Side-chain replacements in an antibody Fv modelled against a gas vesicle synthesis family protein

The target is a gas vesicle synthesis family protein from the Bacteroidota/Chlorobiota group.

Target sequence: MSKIITIRNTVVAFLKENVQTADVTVIRVEKSGDTWKTVSEVYEDDSFLKSMNLPPKKIRLFYAVTVDSDLEVISFSRLSTYDDSESENN

Starting Fv, numbered sequentially along each chain: VH: QVQLRESGPGLVKPSQTLSLTCTVSGDLSKFNVKPWNWIRQRPGRGLEWIGYIVGGEVTNYNPSLRSRIAISLETAKNQLSLRLSSVSAADTAIYYCARGDGRYSPGGYWSYFDFWGQGTLVTVSS VL: DIQMTQSPSSLSASVGDRVTITCRASHNIYSSLNWYQQKPGKAPKLLIYAASNLQSGVPSRFSGSGSRTDFTLTISSLQPEDFAAYYCQQSYSKPYTFGQGTRLEIK

Folding the sequences together gives this model.
Amino acid sequence: MSKIITIRNTVVAFLKENVQTADVTVIRVEKSGDTWKTVSEVYEDDSFLKSMNLPPKKIRLFYAVTVDSDLEVISFSRLSTYDDSESENN
Amino acid sequence: QVQLRESGPGLVKPSQTLSLTCTVSGDLSKFNVKPWNWIRQRPGRGLEWIGYIVGGEVTNYNPSLRSRIAISLETAKNQLSLRLSSVSAADTAIYYCARGDGRYSPGGYWSYFDFWGQGTLVTVSS
Amino acid sequence: DIQMTQSPSSLSASVGDRVTITCRASHNIYSSLNWYQQKPGKAPKLLIYAASNLQSGVPSRFSGSGSRTDFTLTISSLQPEDFAAYYCQQSYSKPYTFGQGTRLEIK
Repeated sequence: MSKIITIRNTVVAFLKENVQTADVTVIRVEKSGDTWKTVSEVYEDDSFLKSMNLPPKKIRLFYAVTVDSDLEVISFSRLSTYDDSESENN
Repeated sequence: QVQLRESGPGLVKPSQTLSLTCTVSGDLSKFNVKPWNWIRQRPGRGLEWIGYIVGGEVTNYNPSLRSRIAISLETAKNQLSLRLSSVSAADTAIYYCARGDGRYSPGGYWSYFDFWGQGTLVTVSS
Repeated sequence: DIQMTQSPSSLSASVGDRVTITCRASHNIYSSLNWYQQKPGKAPKLLIYAASNLQSGVPSRFSGSGSRTDFTLTISSLQPEDFAAYYCQQSYSKPYTFGQGTRLEIK
């Protein structure tokens, strides 16, 4: 199994456990020294609608997860903003 | 290598909010990536998972308590907090904080609670 | 919610005995089961994770087995410090749930 596929599978498993969603797509994988920085797209139920017992609407959120060479997660955050066009500008 | 200690008032009046703090010390290299849990033990009822926070803002709550819980993490102070609103005598328990940890496998990820605080008794009484 | 049922609720045993405690899940939890020991006035202590893995620092007389719905904690030769309550806990599905506990007492 390639290193990128292994990193992707690790990140997906981590996010599915903590965010409780099946809709995880790793959209960016970047090696940085001995670590792997990733960005994932996640579709989650809108917590406001859920709290009101209204039909859920999915919202699109982004998570940054960094994994070391031993496949341990060493950084995790929900991104407040993410622009897909950022890769086109670089 | 991690130590946890709960603190807060031992007595809370009905209908008020229970507020607890858990201070984490020792090896804090993974503080922001480990799930930090609250678990309680009510008299005669065994252990009940309350919820956790990971990444400073991603929370998972027991549905039975979800409408009354807020868990937060203050990384600058290495502190985990629990707020439980509208308490009653049924909320009298020993409250523990615990670090979650786990491993990945082809079947997914699972977790266990590898370090626990000593617990703090909270009594809800007039 | 996944219900965890331990058996027996209590038992008495002598030092040197082999002790077996069982835990049954209401749903398939694969191997996502943990065992904890709790002594009076103390926090629970992790013994076994993922059904059969011994936590660091736990004596080798403790072992875990089972998968899917039926799990067993075994103490091969009971020691005086092993008289405690024991809890299983599933981590396959939230909310995480515990068995009701097994109290192991000196005979």

All structures and effects on binding described here come from computation, not from experiment.

The variant with heavy-chain V54T and Y104R is predicted to perform far worse than the starting design. Thr54 hydrogen-bonds to the backbone of target Asn18 but gives up valine's contact with target Phe76. Arg104 only grazes the target helix where tyrosine lay against Thr10, Ala13 and Phe14, and the pose shifts. Lost nonpolar packing is a plausible cause, and the starting design remains the current lead.

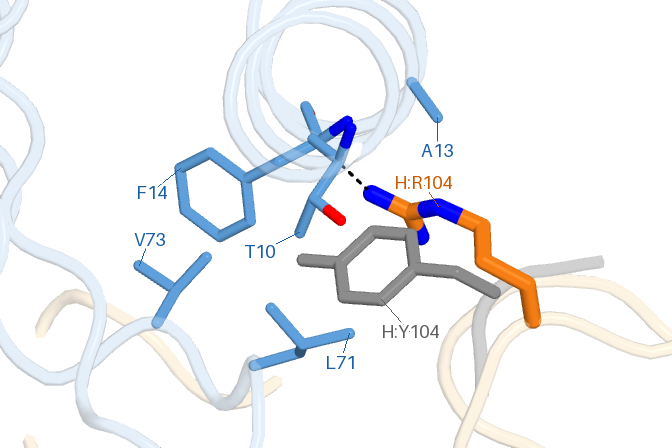
Heavy-chain Y104R near target Thr10, Ala13 and Phe14, with the old side chain gray, the new one orange and target residues blue. Throughout, dashed lines are the polar contacts of just the one model drawn; only those that persist from model to model count as bonds in the text.

Heavy-chain K30R with N32F is computed to be worse than the current lead. Arg30 keeps lysine's salt bridge to target Glu72 and also reaches target Asp68 and Ile74. Phe32, like asparagine, hardly meets target Phe76. These contacts do not explain the decline, and the pair is dropped.

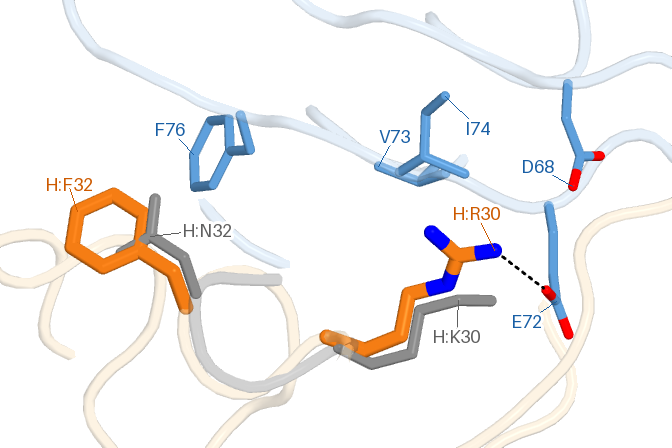
Heavy-chain K30R and N32F near target Asp68, Glu72, Ile74 and Phe76.

The binder with heavy-chain N32M, G55F and Y104W and light-chain K94Y is expected to bind far less avidly, and is discarded. No reliable pose emerges. All four replacements add bulk, and one removes the salt bridge from light-chain Lys94 to target Glu17, but the cause cannot be singled out.

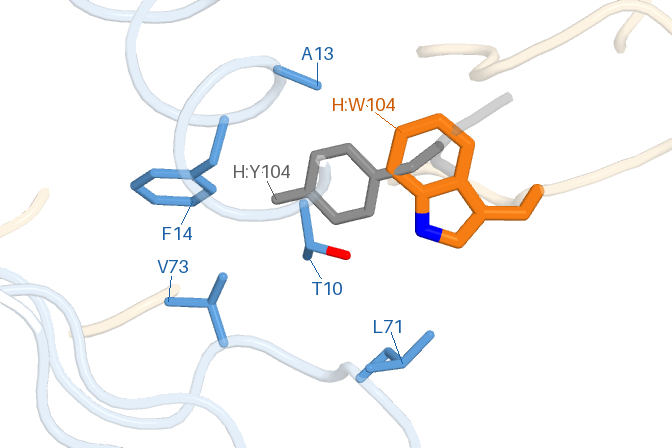
Heavy-chain Y104W, laid onto the earlier design's pose, near target Thr10, Ala13 and Phe14.

The heavy-chain K30R and V54I variant is predicted to associate more readily, and becomes the current lead. Arg30 again pairs with target Asp68 and Glu72. Ile54 keeps valine's contacts with target Asn18 and Phe76 and extends to Phe14, suggesting that the larger aliphatic side chain fills this aromatic patch better. Since K30R appears in both pairs, the contrast with the earlier one lies in adding V54I, omitting N32F, or both.

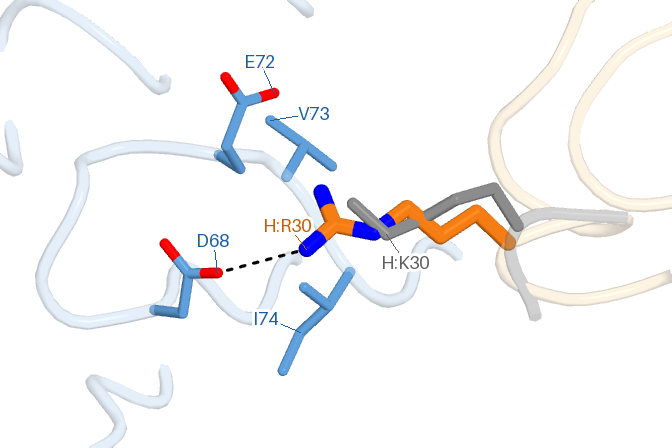
Heavy-chain K30R near target Asp68, Glu72 and Ile74.

By the model's reckoning, heavy-chain R30H with I54H makes a far weaker binder, which has no dependable pose and is set aside. Mostly neutral histidine is probably a poor substitute for arginine beside target Asp68 and Glu72, for isoleucine against target Phe14 and Phe76, or for both.

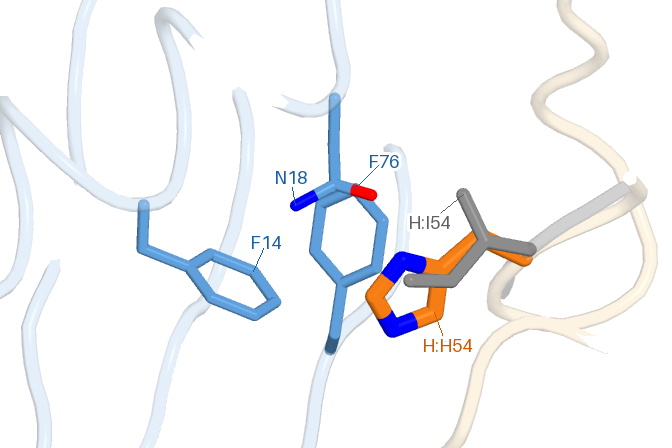
Heavy-chain I54H near target Phe14, Asn18 and Phe76.

The expected effect of heavy-chain Y104F with light-chain K94Y on affinity is strongly detrimental. Phe104 holds target Ala13 but loses Phe14. Tyr94 hydrogen-bonds to the backbone and side chain of target Glu17 and touches Gln20, but cannot form lysine's salt bridge. Lost charge or added bulk beside Glu17 may be responsible, and the current lead stands.

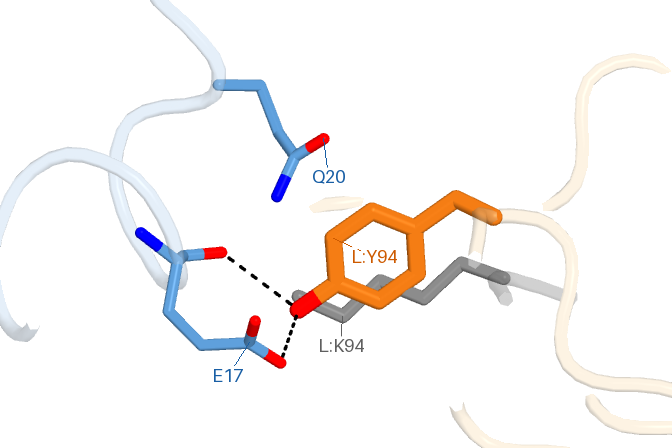
Light-chain K94Y near target Glu17 and Gln20.

The variant with heavy-chain Y52H, N60L and G100K and light-chain Y30S is predicted to outperform the current lead, and replaces it. His52 trades tyrosine's hydrogen bond to target Asn18 for one to its backbone, and also packs against it. Leu60 exchanges a bond to that backbone for contact with target Gln20. Lys100, in CDR-H3, forms a salt bridge with target Glu17 where glycine had no steady contact, while Ser30, like the tyrosine before it, stays clear of the target. The new charge pair may contribute, although no replacement is isolated.

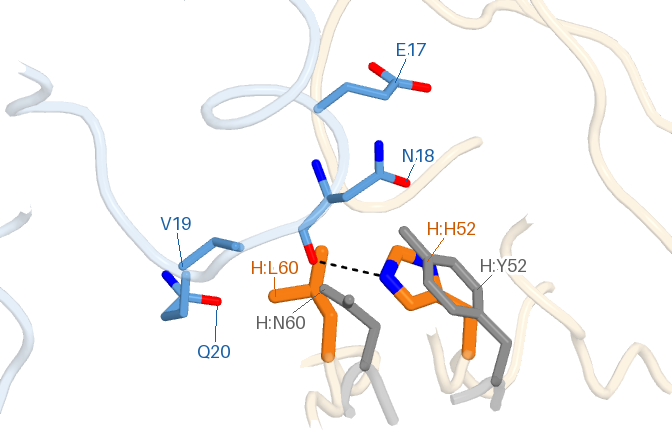
Heavy-chain N60L and Y52H near target Glu17, Asn18 and Gln20.

Heavy-chain N32L, G55R, E57A and V58F together are computed to be worse, and are not kept. Arg55 gains a hydrogen bond to the backbone of target Phe76 and touches Ser77, and Phe58 spreads from target Phe76 to Tyr63 and Arg78. Leu32 and Ala57 lose marginal contacts. The extra packing evidently does not compensate, perhaps because an acid is removed and a base added near target Arg78.

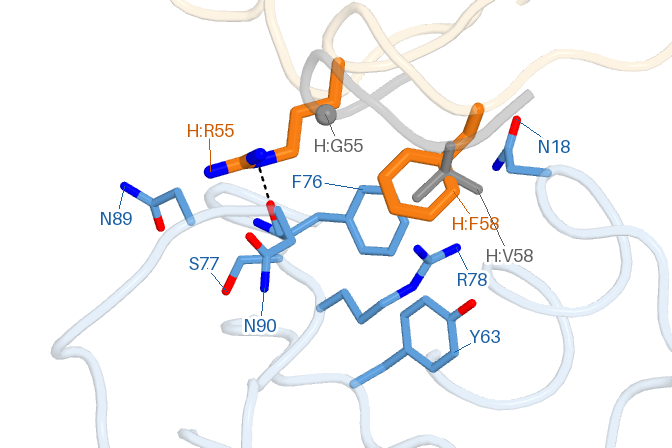
Heavy-chain V58F and G55R near target Tyr63, Phe76, Ser77 and Arg78.

The binder with heavy-chain G108S and S111V and light-chain Y96H should bind more avidly in the model, and becomes the current lead. Val111 packs against target Glu17 in place of serine's hydrogen bond, His96 preserves tyrosine's bond to the same glutamate, and Ser108 makes no lasting contact. Heavy-chain Lys100 now also packs against Glu17 and bonds to target Asn18. A closer fit around Glu17 may underlie the gain.

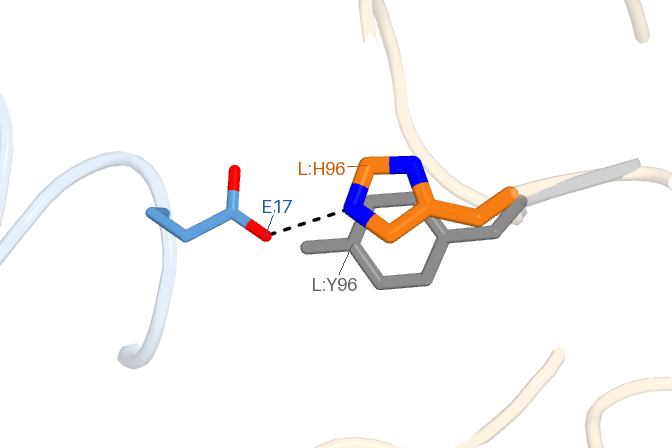
Light-chain Y96H near target Glu17.

The variant with heavy-chain K100Q and light-chain H96Y is predicted to associate about as readily as the current lead, which is retained. Gln100 keeps the hydrogen bond to target Asn18 but loses the salt bridge to Glu17, to which Tyr96 still bonds. Light-chain Lys94 takes up a salt bridge with Glu17, possibly offsetting the loss.

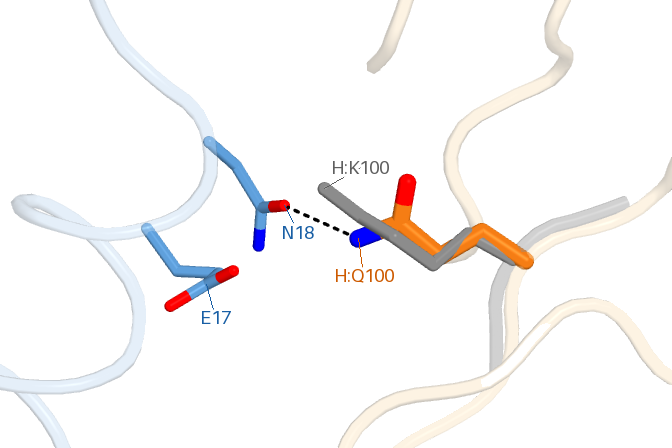
Heavy-chain K100Q near target Glu17 and Asn18.

In the model, heavy-chain G102N with Y104S gives about as good a binder, leaving the current lead in place. Asn102 loses glycine's faint contact with target Glu72. Ser104 abandons target Ala13, Phe14, Glu17 and Asn18 for Leu71, while heavy-chain Tyr109 picks up packing on Phe14 and Glu17. The loop appears able to compensate for the missing ring.

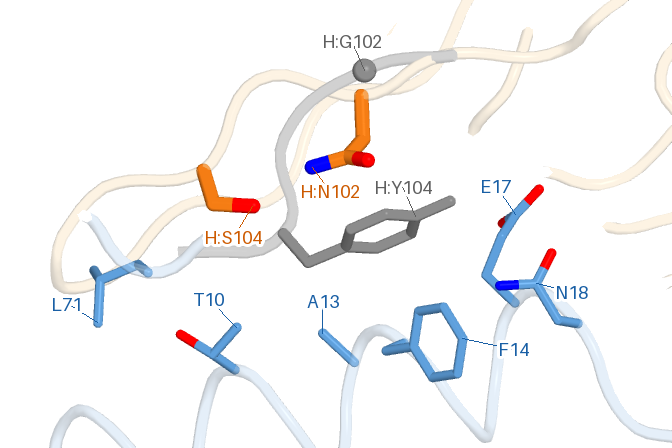
Heavy-chain Y104S and G102N near target Ala13, Phe14, Glu17, Asn18 and Leu71.

Little effect on affinity is expected from heavy-chain R30F, N32L and Y104F, and they are not adopted. Phe30 loses arginine's contact with target Ile74, and Leu32 loses asparagine's hydrogen bond to the backbone of target Phe76. Phe104 retains the packing on target Ala13, Phe14 and Glu17 without the bond to Asn18. The lost contacts seem dispensable in this background.

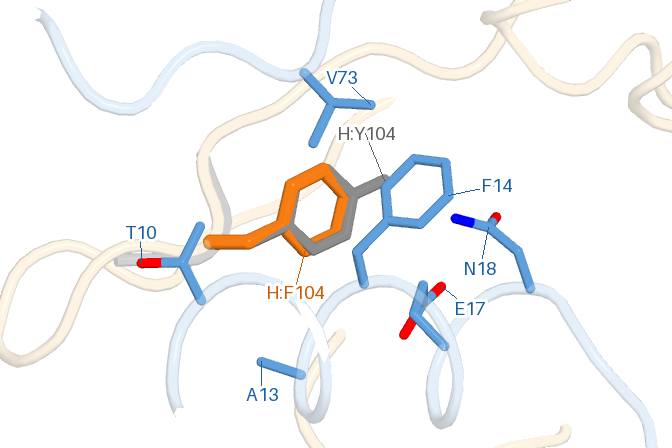
Heavy-chain Y104F near target Ala13, Phe14, Glu17 and Asn18.

The heavy-chain R30N, N32M, V58S and L60E variant is predicted to perform far worse, and is rejected. It yields no trustworthy pose. Serine would offer less than valine to target Tyr63, Phe76 and Arg78, and glutamate puts a charge where leucine met target Gln20, not far from Glu17. Either could matter, as could the other two replacements.

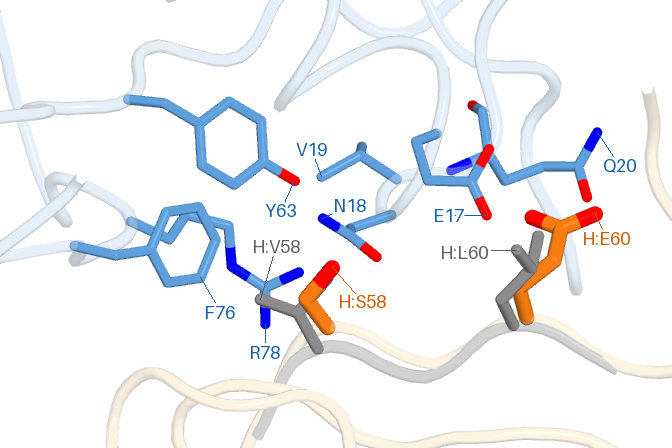
Heavy-chain V58S and L60E, laid onto the earlier design's pose, near target Gln20, Tyr63, Phe76 and Arg78.

Heavy-chain R30G, K100R, Y104F and Y109R together are computed to be roughly equivalent to the current lead, which stays. Gly30 loses target Ile74, and Phe104 again packs on the helix without bonding to target Asn18. Arg100 preserves lysine's polar contacts, while Arg109 gives up target Ala13 and turns a hydrogen bond with Glu17 into a salt bridge. More positive charge around Glu17 brings no apparent net gain.

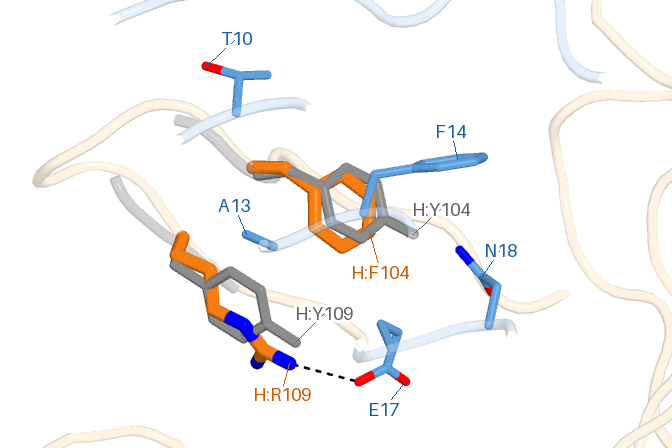
Heavy-chain Y104F and Y109R near target Ala13, Phe14, Glu17 and Asn18.

The binder with heavy-chain H52Y, V58I and L60N is expected to bind less avidly, and is not carried forward. Tyr52 and Asn60, both reversions, hydrogen-bond within the target's Glu17 to Gln20 stretch, but heavy-chain Lys100 and Tyr104 lose their bonds to target Asn18. Ile58 keeps target Tyr63 and Phe76 but loses Arg78. The result hints that His52 or Leu60 contributed to the earlier gain, though V58I confounds the comparison.

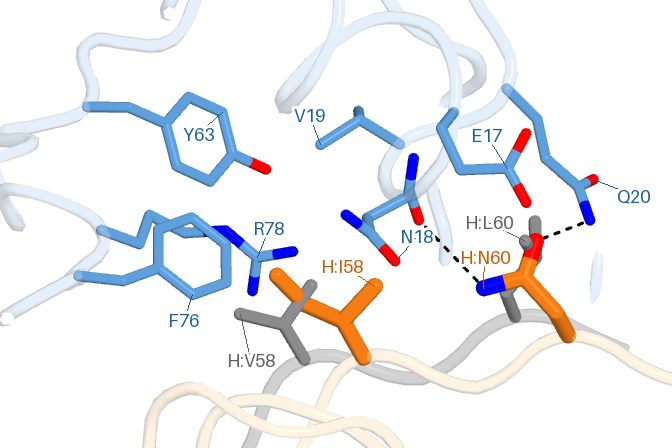
Heavy-chain V58I and L60N near target Asn18, Gln20, Tyr63, Phe76 and Arg78.

The heavy-chain I54L and D114A variant is predicted to associate about as readily as the current lead, which is unchanged. Leu54 meets target Phe14, Asn18 and Phe76 as isoleucine does, and position 114 has no steady contact either way. The patch appears to accept either isomer.

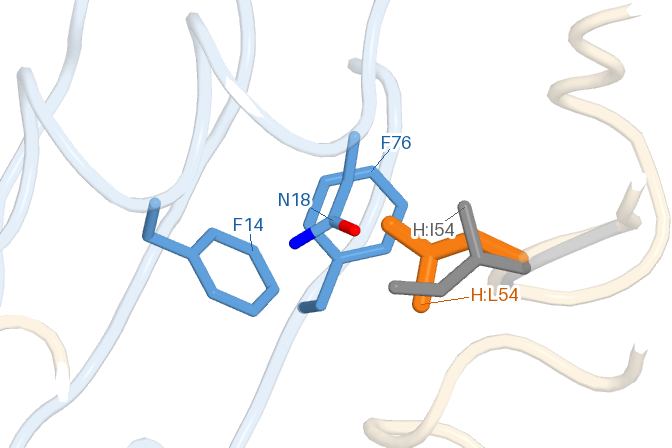
Heavy-chain I54L near target Phe14, Asn18 and Phe76.

By the model's reckoning, heavy-chain L60S with Y104F binds about as well as the current lead, and does not displace it. Ser60 still touches target Gln20, which heavy-chain Tyr61 and Arg66 now also reach, and Phe104 keeps the helix packing. Neither leucine's bulk nor tyrosine's hydroxyl seems essential here.

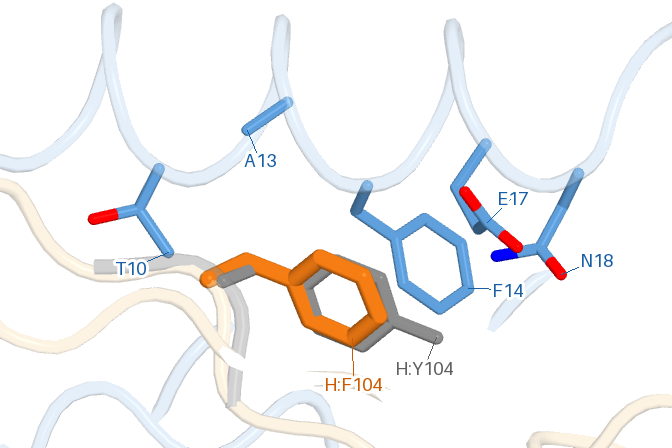
Heavy-chain Y104F near target Ala13, Phe14, Glu17 and Asn18.

The best design overall carries heavy-chain K30R, Y52H, V54I, N60L, G100K, G108S and S111V and light-chain Y30S and Y96H. It is predicted to bind far better than the starting design, with a confidently modelled interface.

Final sequence: VH: QVQLRESGPGLVKPSQTLSLTCTVSGDLSRFNVKPWNWIRQRPGRGLEWIGHIIGGEVTLYNPSLRSRIAISLETAKNQLSLRLSSVSAADTAIYYCARKDGRYSPGSYWVYFDFWGQGTLVTVSS VL: DIQMTQSPSSLSASVGDRVTITCRASHNISSSLNWYQQKPGKAPKLLIYAASNLQSGVPSRFSGSGSRTDFTLTISSLQPEDFAAYYCQQSYSKPHTFGQGTRLEIK

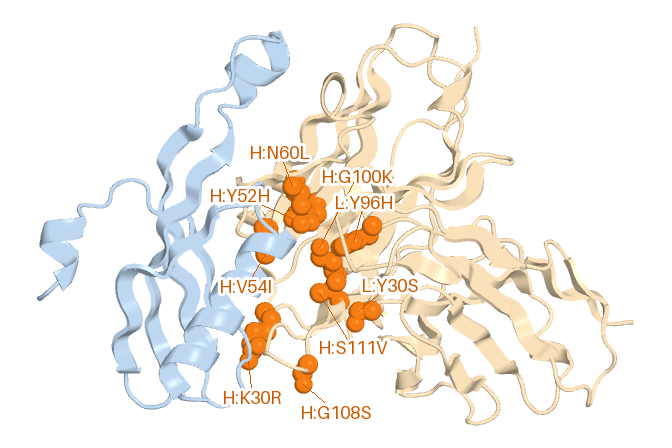
The final complex, with the target pale blue, the binder pale orange and side chains that differ from the start as orange spheres.

The predictions favor a binder that surrounds target Glu17 and Asn18 with hydrogen-bond donors and some positive charge, supplied here by heavy-chain His52, Lys100 and Tyr109 and light-chain Lys94 and His96, with heavy-chain Val111 packed alongside. They also favor aliphatic side chains on the adjoining surface: isoleucine or leucine at heavy-chain 54 against target Phe14 and Phe76, valine at 58 against target Tyr63, Phe76 and Arg78, and the untested Val33 along target Val73 to Ser75. Heavy-chain Glu57 complements target Arg78, and leucine or serine serves at heavy-chain 60 beside target Gln20. Heavy-chain 30 and 104 tolerate several side chains once the rest is in place. The changes to avoid, each seen only in combination with others, are tyrosine at light-chain 94 and, in the heavy chain, polar residues at 54, methionine or phenylalanine at 32, bulk at 55, departures from valine at 58, glutamate at 60, and arginine or tryptophan at 104.